# Fitting a helical minibinder to a Paenibacillus BC1872 family protein

How do you cover an oily patch that has charges scattered around it? That is the problem posed by our site on a BC1872 family protein from Paenibacillus. Its helices display aromatic and aliphatic side chains close to acidic and basic ones, so a binder has to bury the former without stranding the latter. Every structure and binding effect described here is computed, not measured.

The target sequence: MTQIAEVTKELILGMLPCRELDALVGKYVVEETPEIKWYAVNKEETVIHKDFIFQSEADEWLEFDKEHGPERGLKIVRRELYSKYSEDMFDAWAVEERIVELRLQAKYCESLKRVVVGTGEYVGMFDYIHATPAQRCKAALLAVLDL

The starting binder: MDDELAEIVRRFAAELEQAGSAEEIFEAFIRFKRRLQAFAEARKEDDDGEDRRERRKDVWERAYDLLFDAISPEELQRLNEILDRS

The two are predicted to dock like this:
Amino acid sequence: MTQIAEVTKELILGMLPCRELDALVGKYVVEETPEIKWYAVNKEETVIHKDFIFQSEADEWLEFDKEHGPERGLKIVRRELYSKYSEDMFDAWAVEERIVELRLQAKYCESLKRVVVGTGEYVGMFDYIHATPAQRCKAALLAVLDL
Amino acid sequence: MDDELAEIVRRFAAELEQAGSAEEIFEAFIRFKRRLQAFAEARKEDDDGEDRRERRKDVWERAYDLLFDAISPEELQRLNEILDRS
Repeated sequence: MTQIAEVTKELILGMLPCRELDALVGKYVVEETPEIKWYAVNKEETVIHKDFIFQSEADEWLEFDKEHGPERGLKIVRRELYSKYSEDMFDAWAVEERIVELRLQAKYCESLKRVVVGTGEYVGMFDYIHATPAQRCKAALLAVLDL
Repeated sequence: MDDELAEIVRRFAAELEQAGSAEEIFEAFIRFKRRLQAFAEARKEDDDGEDRRERRKDVWERAYDLLFDAISPEELQRLNEILDRS
């Protein structure tokens, strides 16, 4: 994964629901401590075996796989797992609870309007009610980062 | 239809009737979400992560359908004007 050296408005607005958007929200808005998990992936980064709690467990599994099957070019990678803020509406609501804690309601509402209007289909309050988890994440990031 | 869910929606609609700013609309929305979350959590059964997410999604979708019917066209217009000013 390429590390994002600078978070810009254009980057945020262009993101789809994904782990990277969740991580930005987890880091900058919610300040969530992520779970650390270890995965066995192939050269295409497809997950072959998941959710090891310790690297040593993953390494042992990989050694066993190598001894008992054909070579597949697998490697062990470390992942930081945040809540699915950009895909799950209830997780996205926790983002909005954080906005209240930060006293950024006005900035958030303005940012959400910009995110929704940016689609070119703003029709009013129901666009706020219909806003997707990803749109809420984007609005929260814009508000917190003052973008 | 669950009478408790309908009451949560009715309270949100009533709070929206009293809202005069985008901030007040958002804060009413936050209270509505808190009540929905409490309602959804109170209905736990043999819960795993996928079943829990599916139940929470169903609660939201049912609440949204009720809310769509509860806000009059006139009230919707008023709320939209407030949001457009912000």

Each variant is built on the running best and compared with it. Residues numbered up to 86 belong to the binder, and all higher numbers belong to the target.

## Helix 1 and the edges of the site

The first variant, p.Arg10Glu, reverses a charge in helix 1, where Arg10 has no steady contact with the target. The prediction is essentially unchanged. Glu10 also stays clear of the target, which probably explains the indifference, and the starting design remains the running best.

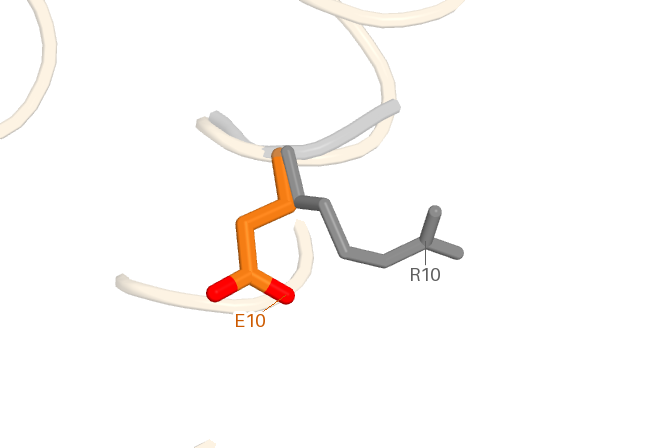
The p.Arg10Glu site, with no target residue near enough to draw; close-ups show old side chains in gray, new ones in orange and target residues in blue. Only one of the repeated predictions is pictured each time, with dashes for its possible hydrogen bonds; some don't hold up in repeat predictions, and the text doesn't count them.

Next comes p.Glu27Asp/p.Phe29Tyr/p.Ile71Trp/p.Asn80His. In helix 2, Glu27 hydrogen-bonds to Gln105 and Phe29 rests on Ile129. The loop residue Ile71 touches Phe126, while Asn80 in helix 4 lies against Gly124 and hydrogen-bonds to the Met125 backbone. The variant scores level with the running best and is set aside. Asp27 keeps its bond, Tyr29 adds one to Arg136, Trp71 moves onto Met125 and Ile129, and His80 shifts to Tyr122 and Val123. Gains and losses may simply cancel.

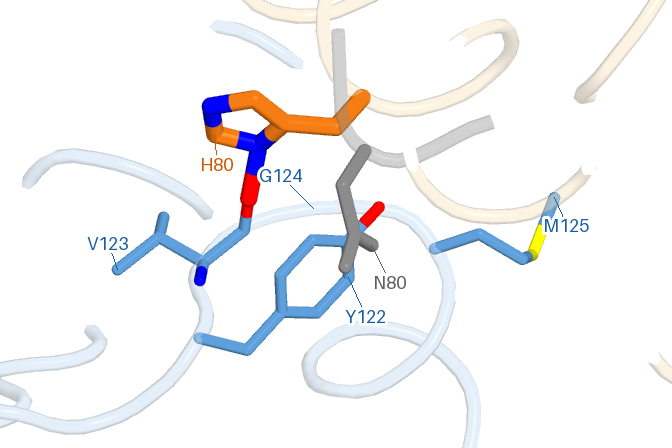
The p.Asn80His substitution beside the target's Tyr122, Val123, Gly124 and Met125.

## Around the target's Phe126 and Ile129

In helix 3, p.Phe68Lys replaces a ring that sits against Phe126. It comes out ahead in the prediction and is carried forward. Lys68 only grazes Phe126, while Phe12 now reaches Ile129 and Leu76 reaches Met125. Neighboring side chains may settle better without the ring, though the contacts give no firm explanation.

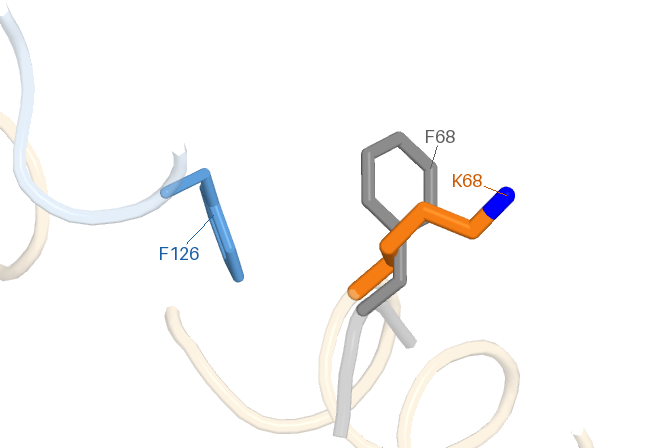
The p.Phe68Lys substitution next to the target's Phe126.

The variant p.Phe29Ile/p.Gln37Ile/p.Tyr64Phe/p.Leu67Phe spans helices 2 and 3. Beforehand, Phe29 touches Ile129, Gln37 touches Phe90, and both Tyr64 and Leu67 cover Phe126 and Ile129, with Tyr64 also meeting His130. The modelled interaction gets stronger, and all four are kept. Ile29 adds Met125, Ile37 moves onto Trp93, and the new phenylalanines retain their predecessors' partners. A more hydrophobic face plausibly suits this patch, but the credit cannot be divided.

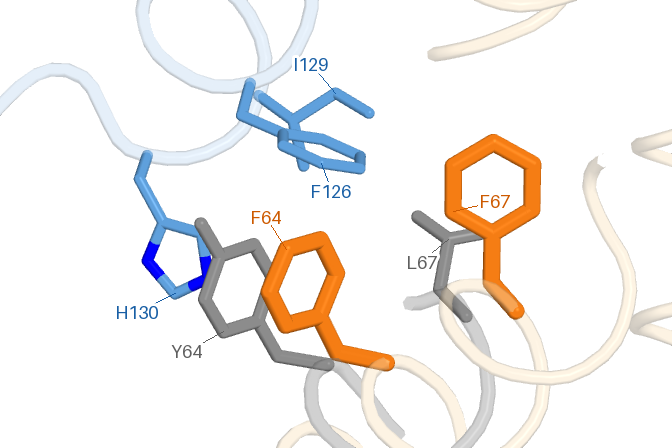
The p.Tyr64Phe/p.Leu67Phe pair with the target's Phe126, Ile129 and His130.

## Across helices 2, 3 and 4

With p.Arg34Lys/p.Trp60Ala/p.Leu79Phe/p.Leu83Asn, the changes are widely spread. Arg34 forms a salt bridge with Glu97, and Trp60 covers Met89, Trp93 and Ile129. Leu79 and Leu83 lean on Met125, and Leu83 also meets Tyr128 and hydrogen-bonds through its backbone to Lys113. Predicted affinity falls steeply, so the set is dropped. The model finds no reliable placement for the binder, leaving no contacts to inspect. Removing a large ring and making a leucine polar could both strip away packing, but neither is tested alone.

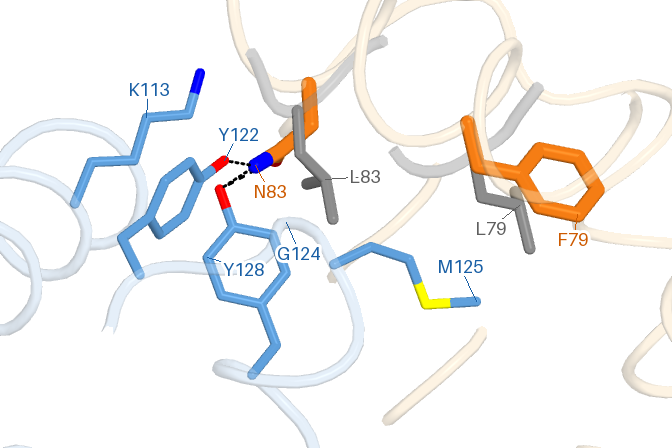
The p.Leu79Phe/p.Leu83Asn sites with the target's Lys113, Tyr122, Gly124, Met125 and Tyr128.

In helix 2, p.Lys33Tyr changes a residue that lies along Trp93 and pairs with Glu96, close to the like charge of Arg136. It scores below the running best and is discarded. Tyr33 hydrogen-bonds to Arg136 but gives up both the packing and the salt bridge, which are apparently worth more than relief from repulsion.

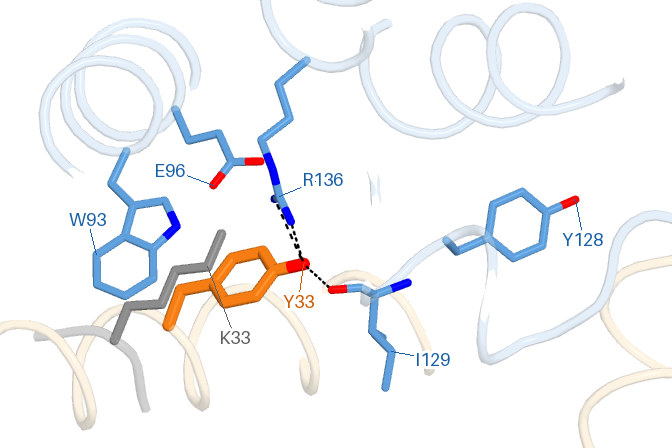
The p.Lys33Tyr substitution among the target's Trp93, Glu96, Tyr128, Ile129 and Arg136.

Earlier in that helix, p.Phe26Val shrinks a side chain nestled among Glu96, Ile99, Gln105, Tyr108 and Cys109. The change is predicted to be harmful, and Phe26 stays. Val26 reaches only Gln105 and Cys109, probably leaving the rest of the pocket empty.

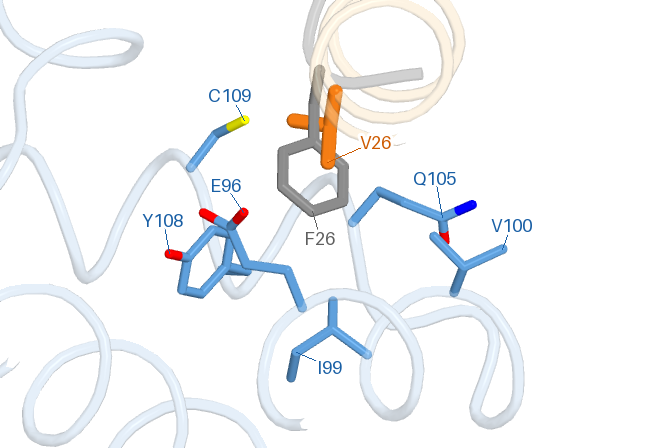
The p.Phe26Val substitution with the target's Glu96, Ile99, Val100, Gln105, Tyr108 and Cys109.

Back in helix 3, p.Phe67Leu restores the original residue where Phe67 spans Phe126 and Ile129. This variant comes out far behind in the prediction and is not kept. Leu67 holds only Phe126, and the binder's Ile25, Trp60 and Lys68 each lose packing too. In this design, the ring seems to brace a wider stretch of the interface.

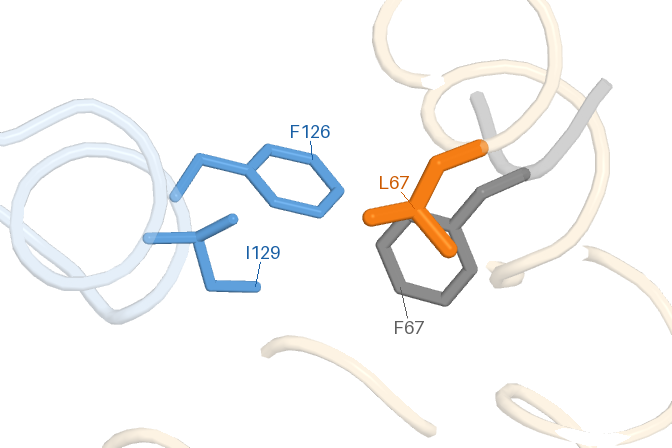
The p.Phe67Leu substitution facing the target's Phe126 and Ile129.

## The binder's C-terminus

At the end of the chain, p.Ser86Leu replaces a serine that just brushes Lys113. Predicted affinity rises, making this the running best. Leu86 settles against Cys109, Glu110, Lys113 and Tyr128, and its backbone hydrogen-bonds to Lys113. The larger, nonpolar side chain likely anchors the tail on surface that serine leaves uncovered.

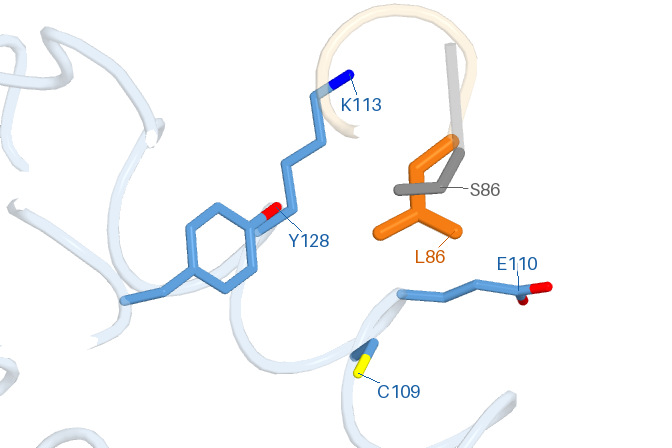
The p.Ser86Leu substitution with the target's Cys109, Glu110, Lys113 and Tyr128.

## Around the target's Trp93

In p.Ile29Asp/p.Ala40Ser/p.Trp60Tyr, the outgoing Ile29 touches Ile129, Ala40 has no lasting contact, and Trp60 covers Met89, Trp93 and Ile129. The trio scores above the running best and replaces it. Tyr60 trades Ile129 for His130, while Lys57 gains Phe90 and Phe67 gains Met125. Ser40 stays off the target, and Asp29 keeps Ile129 despite the nearby like charge of Glu96. Helix 3 may sit more snugly, but no single substitution can claim the gain.

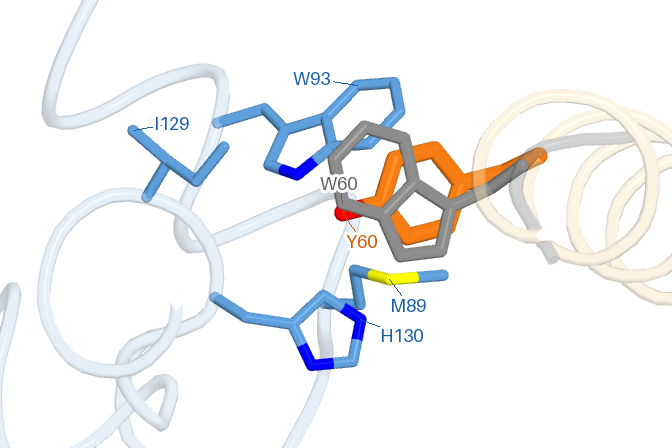
The p.Trp60Tyr substitution with the target's Met89, Trp93, Ile129 and His130.

Then p.Tyr60Arg puts a charge where the ring meets Met89, Trp93 and His130. The modelled interaction gets much weaker, so Tyr60 stays. Arg60 keeps Met89 and Trp93 but loses His130, and the binder's Phe12 and Asp29 slip off Ile129. A flexible cation is probably a poor replacement for a flat ring in this largely nonpolar spot.

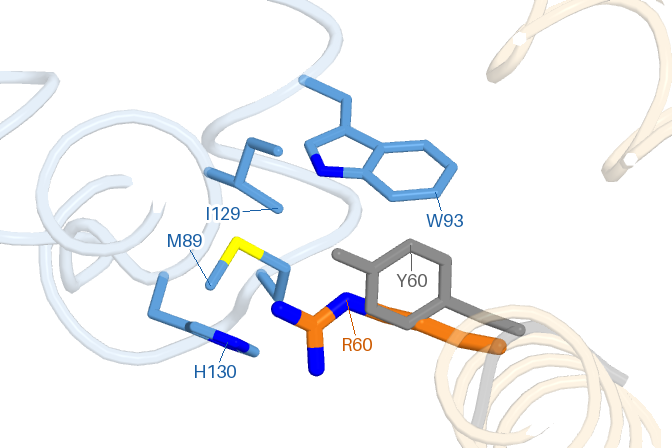
The p.Tyr60Arg substitution with the target's Met89, Trp93, Ile129 and His130.

In helix 2, p.Ile30Leu rebranches a side chain resting on Glu96 and Val100. It is predicted to be harmless but no help, and is not adopted. Leu30 leans on Glu97 instead, suggesting some latitude in how this position packs.

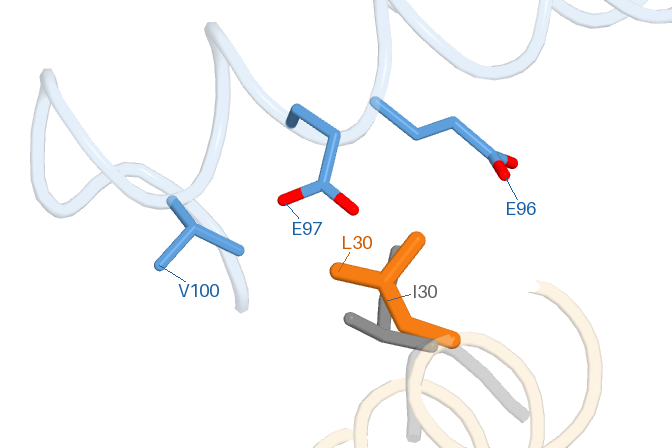
The p.Ile30Leu substitution beside the target's Glu96, Glu97 and Val100.

## The periphery

The substitution p.Arg56Gly removes a helix 3 side chain that lies against Phe90. Predicted affinity holds steady, and Arg56 is retained. Gly56 merely skims Met89 and Phe90, so the arginine's packing appears to add little.

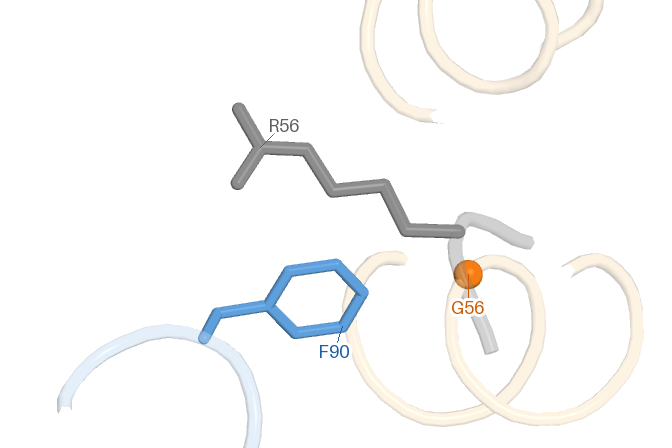
The p.Arg56Gly substitution near the target's Phe90.

Near the N-terminus, p.Asp2Glu lengthens an acid with no regular target partner. The prediction hardly moves, and the running best stands. Glu2 finds no partner either.

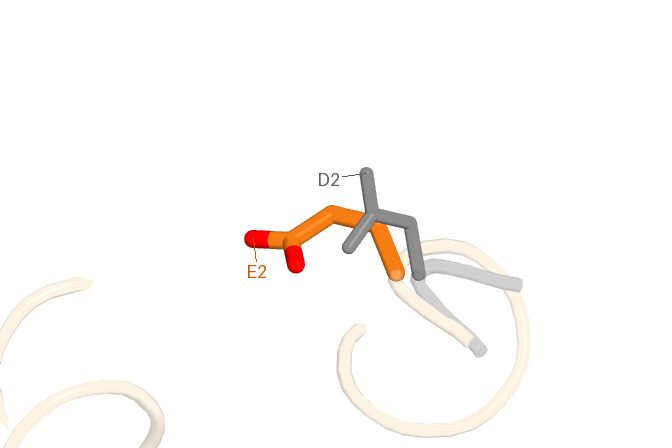
The p.Asp2Glu site, with no target residue close enough to draw.

In helix 4, p.Arg85Tyr replaces an arginine in glancing contact with Lys113. The variant ties with the running best and is left behind. Tyr85 engages Lys113 just as lightly.

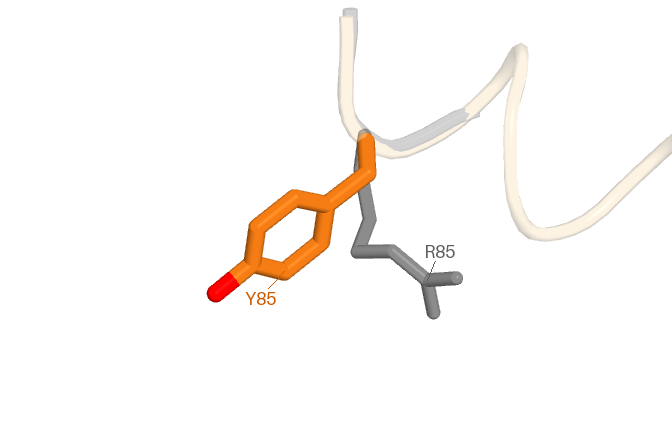
The p.Arg85Tyr site, with no target residue within drawing range.

At the same position, p.Arg85Asn tries a small amide in place of that glancing arginine. Again the modelled interaction is about the same, and Arg85 stays. Asn85 scarcely meets Lys113, so this position probably contributes too little for its chemistry to matter.

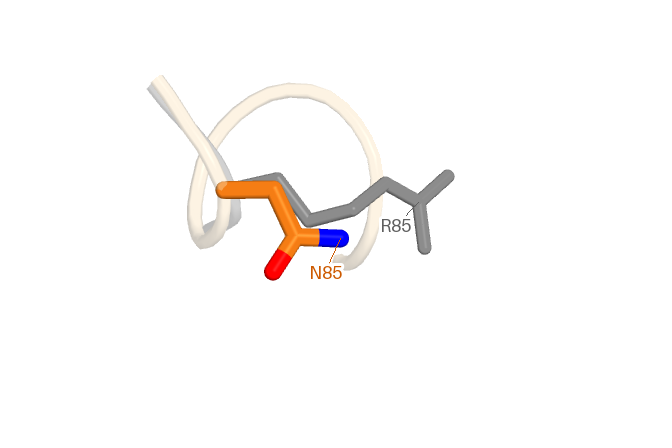
The p.Arg85Asn site, with no target residue near enough to show.

## The target's Met125, Phe126 and Ile129

Now p.Phe67Leu is tried on the current running best, where Phe67 covers Met125, Phe126 and Ile129. This time it scores about even, and Phe67 is kept. Leu67 again holds only Phe126, but the neighbors keep their contacts and Ile71 joins in on Phe126. The substitutions adopted since the earlier attempt may make the interface less dependent on this ring.

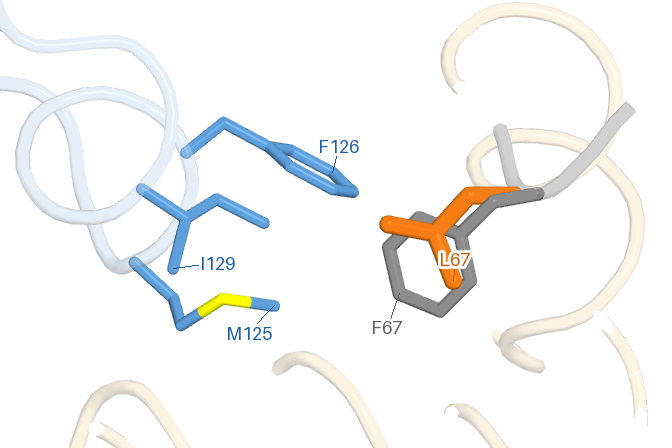
The p.Phe67Leu substitution with the target's Met125, Phe126 and Ile129.

## What this target wants

The best design overall carries p.Phe29Asp/p.Gln37Ile/p.Ala40Ser/p.Trp60Tyr/p.Tyr64Phe/p.Leu67Phe/p.Phe68Lys/p.Ser86Leu. It comes out far ahead of the start in the prediction, with a confidently modelled interface.

Its sequence: MDDELAEIVRRFAAELEQAGSAEEIFEADIRFKRRLIAFSEARKEDDDGEDRRERRKDVYERAFDLFKDAISPEELQRLNEILDRL

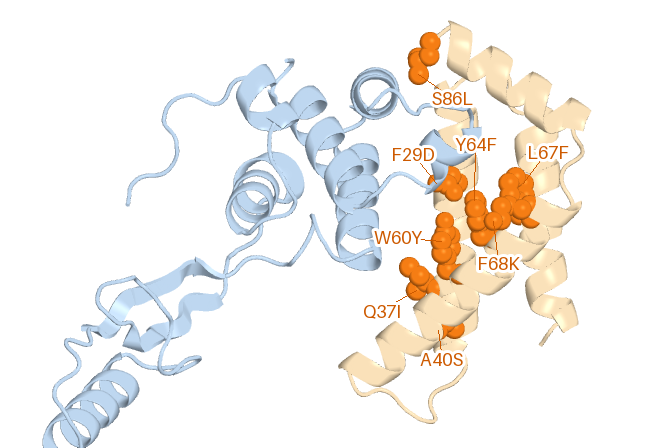
The whole final complex, with the target in pale blue, the binder in pale orange and side chains that differ from the start as orange spheres.

The predictions favor aromatic rings at binder position 26, filling the pocket by the target's Ile99 and Tyr108, and at position 60, over Met89 and Trp93. They favor lysine at 33 to pair with Glu96, and leucine at 86 to cover the surface by Cys109 and Lys113. Phe64, Phe67 and the helix 4 leucines form a nonpolar face over the target's Met125, Phe126 and Ile129. Of these, Phe67 is the safer choice over leucine, though its value depends on its surroundings.

Extra hydrophobic bulk is not favored everywhere: lysine does better than phenylalanine at 68, and positions 2, 10, 56 and 85 tolerate the changes tried. What the predictions advise against is shrinking Phe26, putting arginine at 60, or trading the Lys33 salt bridge for a tyrosine's hydrogen bond.